# Antibody Fv design against a Eubacteriales cupin domain-containing protein

Target sequence: MLVKSGEGMHEYRVIRNGVGEILMVNKFGPDETANRCKMVAELNLAPGQCTGFHGHTDDVELFYMLEGELICVEDGEEVTLKPGDCTSTCSGAKHQIINRSEEMAKVLAIVIK

Starting Fv, numbered sequentially along each chain: VH: EVQLLESGGGLVQPGGSLRLSCAASGFDIKYPQLNWVRQAPGKGLEWVSSIFGYNGKIYYADSLKGRFTISRDNSKNTLYLQMNSLRAEDTAVYYCARVIAYELEIWGQGTLVTVSS VL: QSVLTQPPSASGTPGQRVTISCTGTSSDFGVIDYISWYQQLPGTAPKLLIYGMGKRSSGVPNRFSGSKSGTSASLAISGLRSEDFADYYCGTHIGPGSGWVFGGGTRLEIK

Here is the predicted structure of the unmutated complex.
């Protein structure tokens, strides 16, 4: 199944009690991934938007940075994600992403069961 | 470099109206969340209203809904607060502020609104 | 409504350390995890001091620090100086429709 660039279900969501309604472009869910992924979506963060700080115990969240930059906080450590950088959060670890820059940022999020 | 400058405050009678302006420089107001926050003389800080630059979503403090309108003009890089049906308890310094995450990162200097007969 | 409670005043002498508390009331809450601190010098606008996990805003001296424990956050100021005379506020974002909440402020007096 193919979903072209810019296509997919668009929605604005406050993610995990974060600040700002983040534009999600949903590509695939459980039905398209043989029930192996909860979500495959692009997250588009405007300057100042963030997710809430949250954990992954029974799943894994991957971020693949696409455009701009984001601050990623994981268990008290901060790093800057630049295009091509990847993160994996699982096993009870907690994380947050924040756009502290002046420009839009885009990251691919994959939540795996 | 990044600045916010409020204007439009003054003395007004109860029931009157004022429009406050907040001129932004050094950044594009189109993208971040911007807030109005007020402070009555000798009192603490009180959130008034927010506008998200990206999707334009607007929120107001419950007690002020219906009397105040937040807006912006992106071509002028300026945020506005239209205040109607003003009351004595609206007397305050009004600040605009830029949001990052859970903090108000940059504040303007404020503009004083006095509502008195 | 969420409420952040601060003592109305605090005091110290030059060179001392003082702490200012900010206590949330919500049992469901993560409000305390996201507390930021602001300094308001007499006659001026508030200025961001401490954010995130206790990070200092640009230009803030390292004698200012923030910490969190349970339902409470603390601002600590070491090596007190006369220019630290100000009102100090905690605050955070509580949700899209509920907006922003601030503590009542703490007036810090320096002898």
């Amino acid at each position: 199944m193919l979903v072209k660039s810019g296509e997919g279900m668009h929605e604005y969501r406050v993610i995990r009690n974060g600040v700002g309604e983040i534009l999600m472009v949903n590509k695939f869910g459980p039905d398209e991934t043989a029930n192996r992924c909860k979500m495959v979506a692009e997250l588009n963060l405007a300057p100042g938007q963030c997710t809430g700080f949250h954990g992954h115990t029974d799943d894994v969240e991957l971020f693949y940075m696409l455009e701009g930059e984001l601050i990623c906080v994981e268990d008290g450590e901060e790093v800057t994600l630049k295009p091509g950088d990847c993160t994996s959060t699982c096993s009870g670890a907690k994380h947050q992403i924040i756009n502290r820059s002046e420009e839009m940022a885009k990251v691919l999020a994959i939540v795996i069961k | 470099e990044v600045q916010l400058l409020e204007s439009g405050g003054g003395l007004v009678q109860p029931g009157g109206s004022l429009r406050l302006s907040c001129a932004a420089s050094g950044f594009d107001i189109k993208y971040p969340q911007l807030n109005w926050v007020r402070q009555a003389p000798g009192k603490g800080l009180e959130w008034v209203s927010s506008i998200f630059g990206y999707n334009g979503k607007i929120y107001y403090a419950d007690s002020l809904k219906g009397r105040f309108t937040i807006s912006r003009d992106n071509s002028k890089n300026t945020l506005y607060l239209q205040m109607n049906s003003l009351r004595a308890e609206d007397t305050a310094v009004y600040y605009c502020a830029r949001v990052i995450a859970y903090e108000l990162e940059i504040w303007g200097q404020g503009t004083l609104v006095t509502v008195s007969s | 409504q969420s409420v952040l409670t601060q003592p109305p005043s605090a005091s110290g002498t030059p060179g001392q350390r003082v702490t200012i508390s900010c206590t949330g009331t919500s049992s469901d809450f993560g409000v305390i995890d996201y507390i930021s601190w602001y300094q308001q010098l007499p006659g001026t606008a508030p200025k961001l001091l401490i954010y995130g996990m206790g990070k200092r805003s640009s230009g803030v001296p390292n004698r200012f620090s923030g910490s969190k424990s349970g339902t409470s956050a603390s601002l600590a100021i070491s090596g007190l100086r006369s220019e630290d005379f100000a009102d100090y506020y905690c605050g955070t974002h509580i949700g899209p429709g509920s907006g922003w909440v601030f503590g009542g402020g703490t007036r810090l007096e320096i002898k």

All structures and binding effects described here are computed, and none has been measured.

## The heavy-chain loops and the surface around target G48

The first variant combines heavy-chain Y54L and I100A, and it is computed to be strongly unfavorable. In the starting baseline, heavy-chain Y54 lies against target Y12, L23, A46 and M104, while heavy-chain I100 rests on target G48 and R100. The variant cannot be placed on the target with confidence, so it has no reliable contacts to compare. Both edits remove nonpolar surface, a plausible cause that cannot be assigned to either one. Neither is kept.

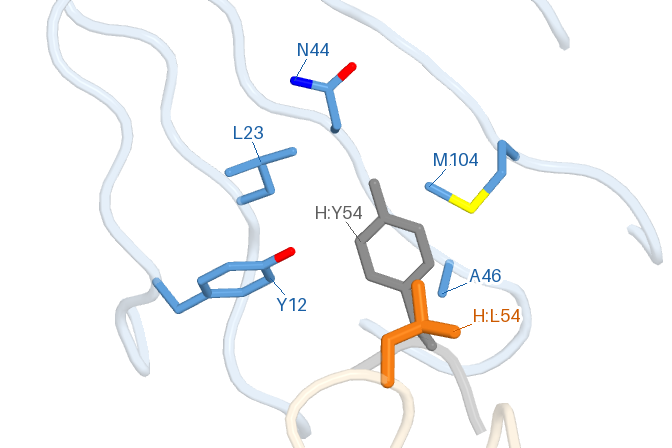
Heavy-chain Y54L near target Y12, L23, A46 and M104, with the old side chain in gray, the new one in orange and target residues in blue. In every panel, a dashed line is a polar contact in that particular model; the discussion ignores those that don't recur across predictions.

Heavy-chain Q33I gives a predicted gain and enters the baseline. The glutamine only grazes target V19, whereas the isoleucine lightly touches target V19, P47, G48 and Q49. Light-chain W100 also comes to rest against target V19. A branched hydrocarbon probably suits the neighboring valine, proline and glycine better than an amide, which gives up hydrogen bonds to water when buried. The new contacts at position 33 are faint, however, so part of the benefit may be indirect.

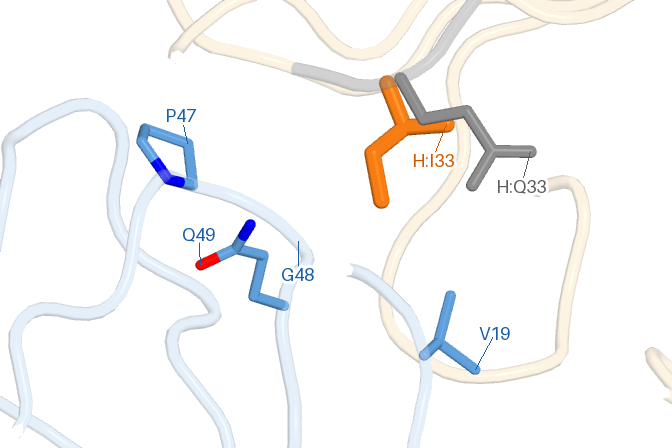
Heavy-chain Q33I with target V19, P47, G48 and Q49.

With heavy-chain K57S, predicted binding is essentially unchanged. The lysine forms a salt bridge with target E21, which the shorter serine can only brush. Heavy-chain N55 picks up a hydrogen bond to that same glutamate and may make up the difference. The salt bridge therefore looks dispensable in this setting, but removing it brings no advantage, and the baseline keeps K57.

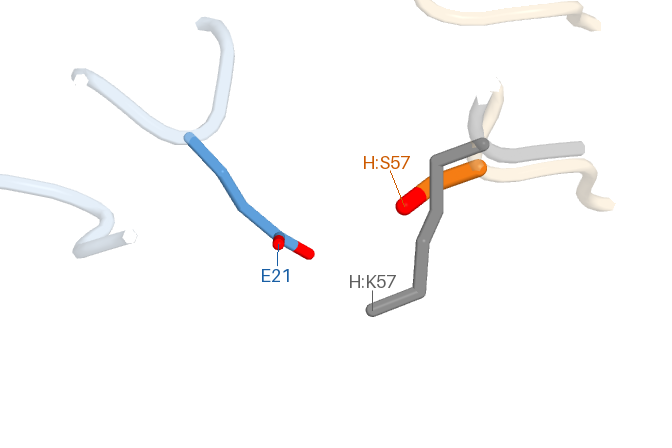
Heavy-chain K57S beside target E21.

Pairing heavy-chain F27Y with I100T produces a large predicted loss, and both edits are dropped. Position 27 stays at the fringe of target E102 with either ring. At heavy-chain position 100, threonine still leans on target R100 but loses the isoleucine's contact with target G48. A smaller, more polar side chain may cover this spot poorly, although the added hydroxyl at position 27 could also disturb the antibody's own loop.

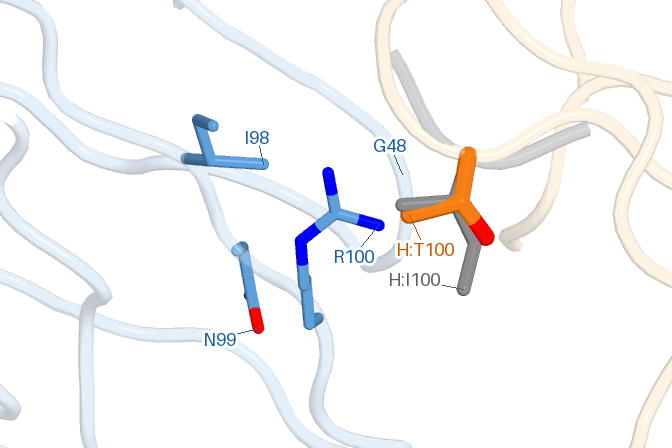
Heavy-chain I100T with target G48, I98, N99 and R100.

Heavy-chain A101K, made alone, is computed to be strongly unfavorable. The alanine's backbone forms a hydrogen bond with the backbone of target G48, and the residue sits against target C50. With lysine, the model finds no dependable binding arrangement. Such a close approach of two backbones probably leaves little room for a long side chain, and a charge would be costly to bury there. The baseline retains A101.

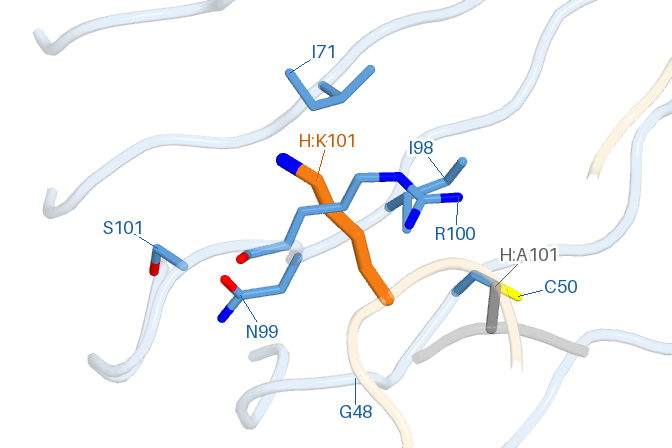
Heavy-chain A101K laid onto the earlier design's pose, with target G48, C50 and the stretch from I98 to S101.

## The Y12 edge and the R100 side of the target

Heavy-chain N55G is computed to be neutral and is not adopted. The asparagine lies against target Y12, while glycine makes no lasting contact. Heavy-chain Y54 also slips away from target Y12 and L23, and heavy-chain Y31 from target M104. In exchange, heavy-chain I33 settles onto target G48 and heavy-chain K57 onto target E21. This edge seems able to trade contacts at little net cost.

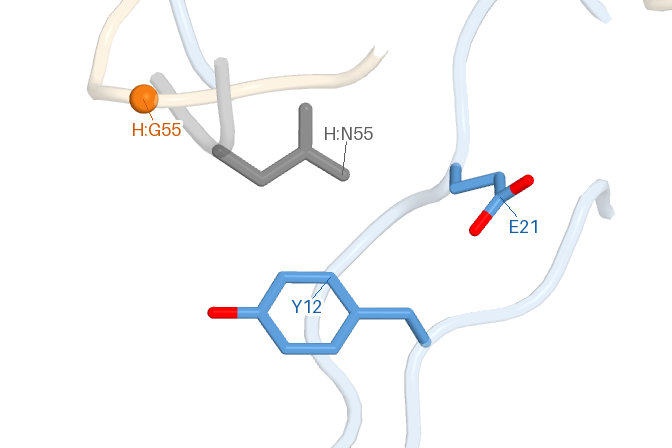
Heavy-chain N55G near target Y12 and E21.

A predicted loss follows from heavy-chain I100S together with light-chain K55R, so the baseline stands. The light-chain arginine keeps both the packing and the salt bridge that lysine has with target E78. The heavy-chain serine replaces isoleucine's packing against target G48 and R100 with a hydrogen bond to that arginine. As with threonine, a polar residue here coincides with losing target G48. The hydrogen bond may be a poor substitute for nonpolar coverage, though the paired edit leaves that unproven.

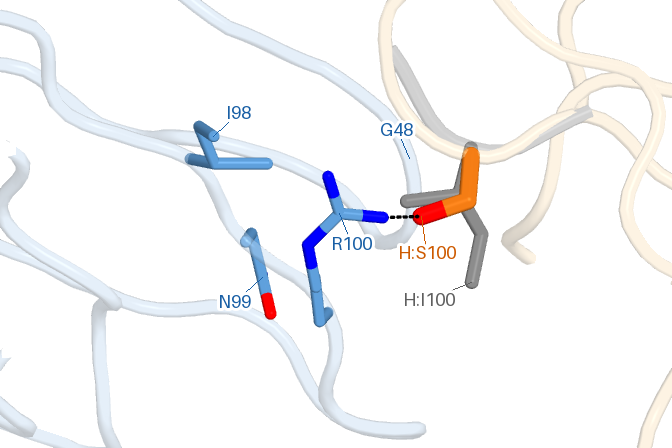
Heavy-chain I100S with target G48, I98, N99 and R100.

The combination of heavy-chain Y31L and I100V is computed to be favorable, and both edits join the baseline. Leucine keeps the tyrosine's contacts with target P47 and M104, and valine keeps the isoleucine's contacts with target G48 and R100. Heavy-chain I33 now sits firmly against target G48 as well. Valine has nearly the shape of threonine but is wholly nonpolar, which fits the idea that this site prefers hydrocarbon. The slimmer pair may let the loops seat more closely, but the gain cannot be divided between them.

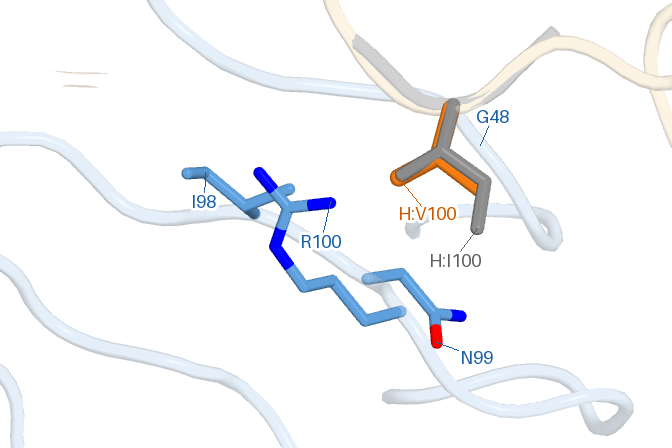
Heavy-chain I100V with target G48, I98, N99 and R100.

## Around target P47 and M104

Heavy-chain P32A with V99Q leaves the prediction about where it was, and the pair is set aside. Alanine gives up the proline's slight touch on target P47. Glutamine skims target V19 as well as G48, which the valine already grazes, while light-chain W100 loses its contact with target V19. Neither edited position engages the target closely, which may explain the tolerance, although opposing effects could also cancel.

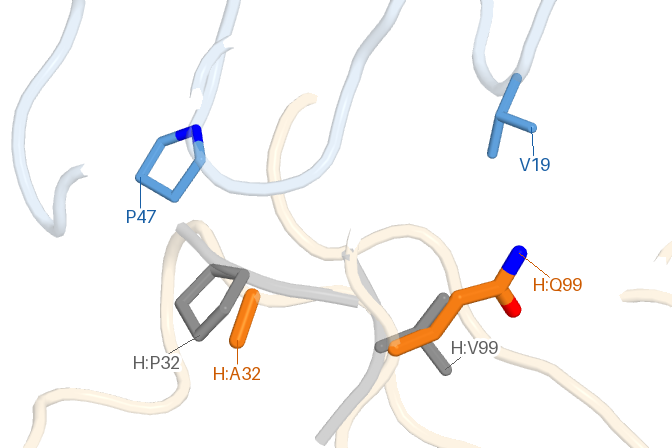
Heavy-chain V99Q and P32A with target V19 and P47.

The variant carrying heavy-chain L31F and Y59G shows a large predicted loss and is discarded. Phenylalanine meets target P47 and M104 just as leucine does. Heavy-chain Y59, hydrogen bonded to target E21 in the starting design, only brushes it in this baseline, and glycine loses even that. Heavy-chain I33 also leaves target G48, and heavy-chain F52 leaves target V19. The edited residues' own contacts hardly explain so large an effect. The ring at 31 may undo the closer seating, or glycine at 59 may weaken support for CDR-H2.

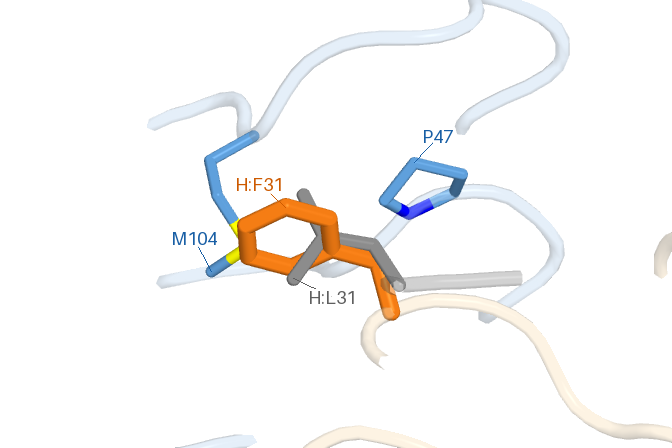
Heavy-chain L31F against target P47 and M104.

Heavy-chain P32Y plus Y54Q is also computed to be strongly unfavorable, and neither edit is retained. The new tyrosine at 32 reaches target P47 and E102, but the salt bridge between heavy-chain R98 and target E102 disappears. Glutamine at 54 holds on to target Y12 and M104 while losing L23 and A46. Heavy-chain I33 shifts from target G48 to V19, and heavy-chain F52 loses its hold on that valine. Crowding near the salt bridge and an amide on a largely nonpolar patch are both plausible causes.

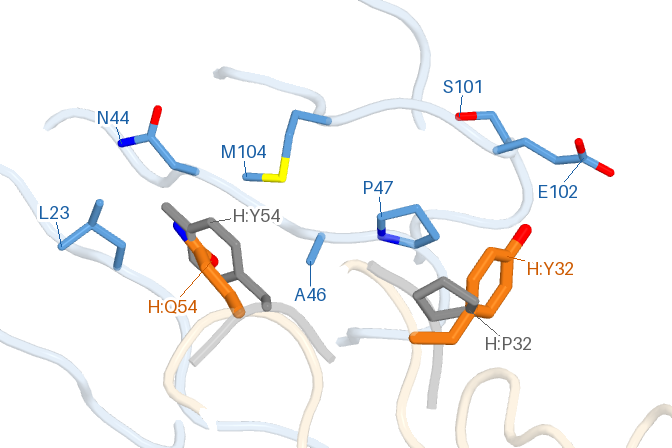
Heavy-chain Y54Q and P32Y with target L23, A46, P47, E102 and M104.

## The target loop from N17 to E21 and its neighbors

Heavy-chain D28K and N55R together bring no clear predicted change, so the baseline stays. Position 28 has no persistent target contact with either charge. Arginine at 55 preserves the contact with target Y12 and adds a salt bridge to target E21. That glutamate may be too exposed to water for another ion pair to be worth much.

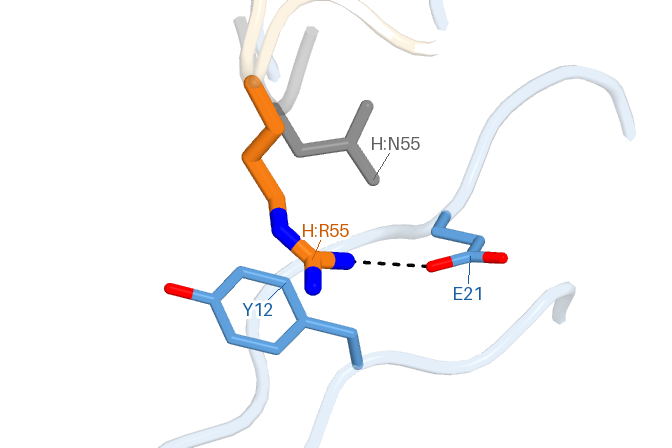
Heavy-chain N55R with target Y12 and E21.

Heavy-chain V99Q, this time with light-chain H93Y, yields a predicted gain, and both are carried forward. The glutamine again only skims target V19 and G48. The light-chain tyrosine lies against target V19 as the histidine does, offering a larger, less polar ring. Meanwhile, heavy-chain F52, Y54 and N55 lose their contacts with target V19, L23 and Y12, respectively, so the gain does not come from a broader set of contacts. Since V99Q appears in an earlier neutral pair, H93Y is the likelier contributor, but it is never tested alone.

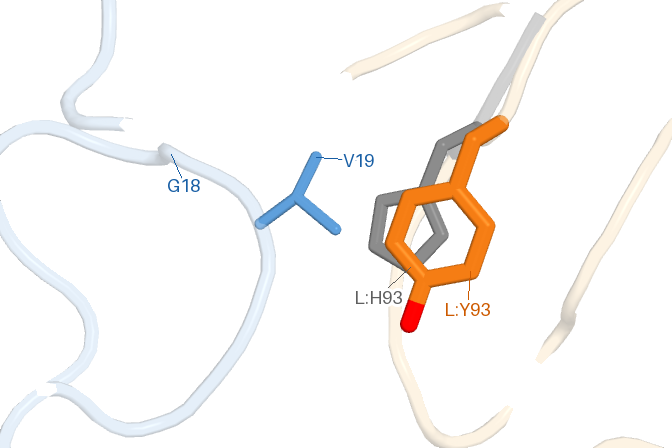
Light-chain H93Y beside target G18 and V19.

Heavy-chain N55D is computed to make little difference and is left out. The asparagine now just grazes target E21, and aspartate puts a negative charge close to that carboxylate. Heavy-chain F52 regains contact with target V19. Glycine, arginine and aspartate all appear in neutral variants, which suggests that position 55 contributes little and that water screens charges near target E21.

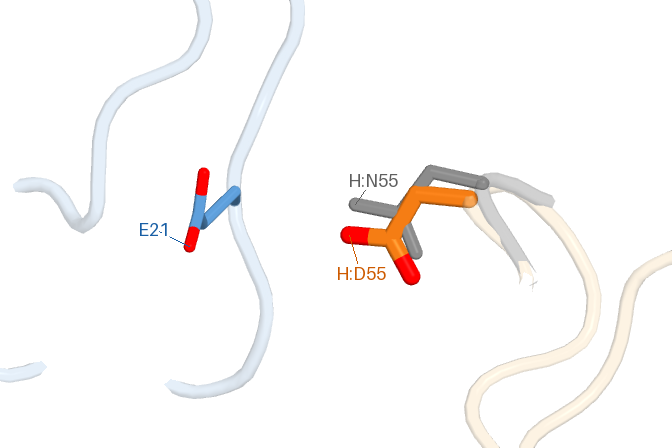
Heavy-chain N55D next to target E21.

Changing heavy-chain F52L and Y102W together gives a predicted loss, and the baseline keeps both original rings. Leucine loses the phenylalanine's contact with target G20. Tryptophan still covers target V19 and C50 and adds G18, but lacks the tyrosine's hydrogen bond to the backbone of target N17. Heavy-chain N55 returns to target Y12, while packing is lost between heavy-chain I33 and target G48, heavy-chain A101 and target C50, and light-chain Y34 and target F53. The bulkier ring may push neighboring loops away, though the cost could equally come from uncovering target G20.

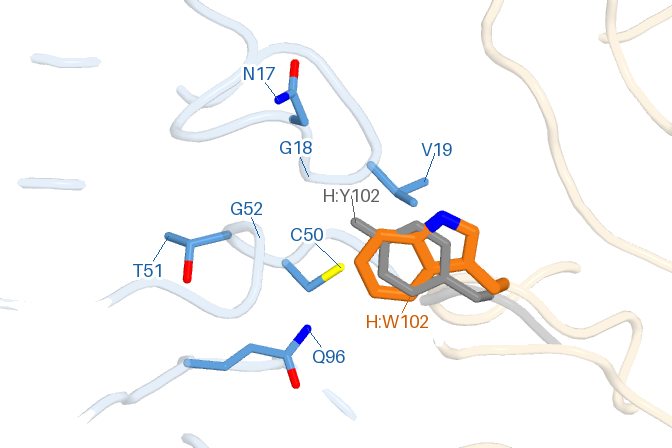
Heavy-chain Y102W with target N17, G18, V19 and C50.

Heavy-chain L31I with Y54M is computed to be strongly unfavorable and is not kept. Isoleucine stays on target P47 but exchanges M104 for A46. Methionine retains target A46 and M104 and loses Y12, which heavy-chain N55 now touches instead. Leucine, glutamine and methionine at 54 all occur in variants with large predicted losses, suggesting that a broad, rigid ring suits this patch. Each comes with a second edit, however, and here the different branching at 31 may also matter.

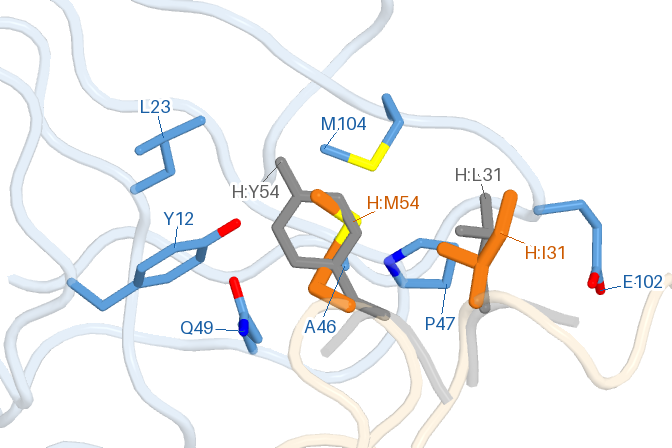
Heavy-chain Y54M and L31I with target Y12, A46, P47 and M104.

## The resulting Fv and what the target favors

The best design carries heavy-chain Y31L, Q33I, V99Q and I100V, plus light-chain H93Y. It shows a large predicted gain over the start, and its interface is modelled with confidence.

Final sequence: VH: EVQLLESGGGLVQPGGSLRLSCAASGFDIKLPILNWVRQAPGKGLEWVSSIFGYNGKIYYADSLKGRFTISRDNSKNTLYLQMNSLRAEDTAVYYCARQVAYELEIWGQGTLVTVSS VL: QSVLTQPPSASGTPGQRVTISCTGTSSDFGVIDYISWYQQLPGTAPKLLIYGMGKRSSGVPNRFSGSKSGTSASLAISGLRSEDFADYYCGTYIGPGSGWVFGGGTRLEIK

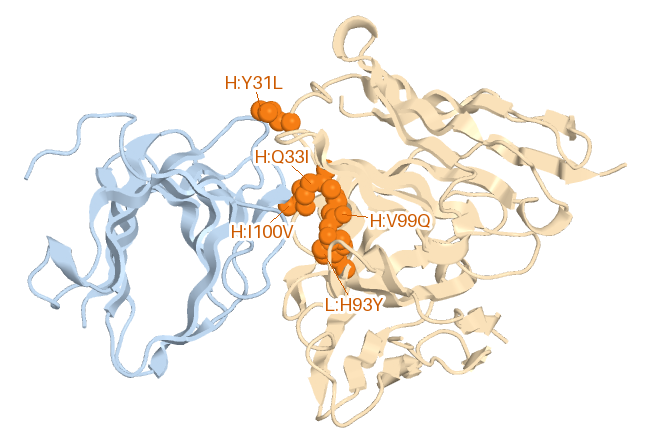
The whole final complex, with the target in pale blue, the binder in pale orange and the side chains that differ from the start as orange spheres.

The predictions favor compact nonpolar side chains around target P47 and G48: leucine at heavy-chain 31, isoleucine at 33 and valine at 100. Heavy-chain 101 is best kept as alanine, with its backbone bonded to target G48. These preferences are clearest at 33 and 101, where the edits are made alone.

Aromatic residues are favored around this center. Heavy-chain Y54 covers target Y12, A46 and M104, heavy-chain F52 covers target G20, and heavy-chain Y102 bonds to the backbone of target N17. Light-chain Y93 rests on target V19. The final model also keeps light-chain Y34 on target F53 and light-chain Y51 on target R100, along with salt bridges from heavy-chain R98 to target E102, heavy-chain E103 to target R100 and light-chain K55 to target E78. The individual worth of these last contacts is untested.

Adjusting charge near target E21 through heavy-chain 55 or 57 offers little predicted return. The predictions argue against lysine at heavy-chain 101 and, on evidence from paired edits, against alanine or polar residues at 100, nonaromatic residues at 52 or 54, glycine at 59, and added bulk at 32 or 102 of that chain.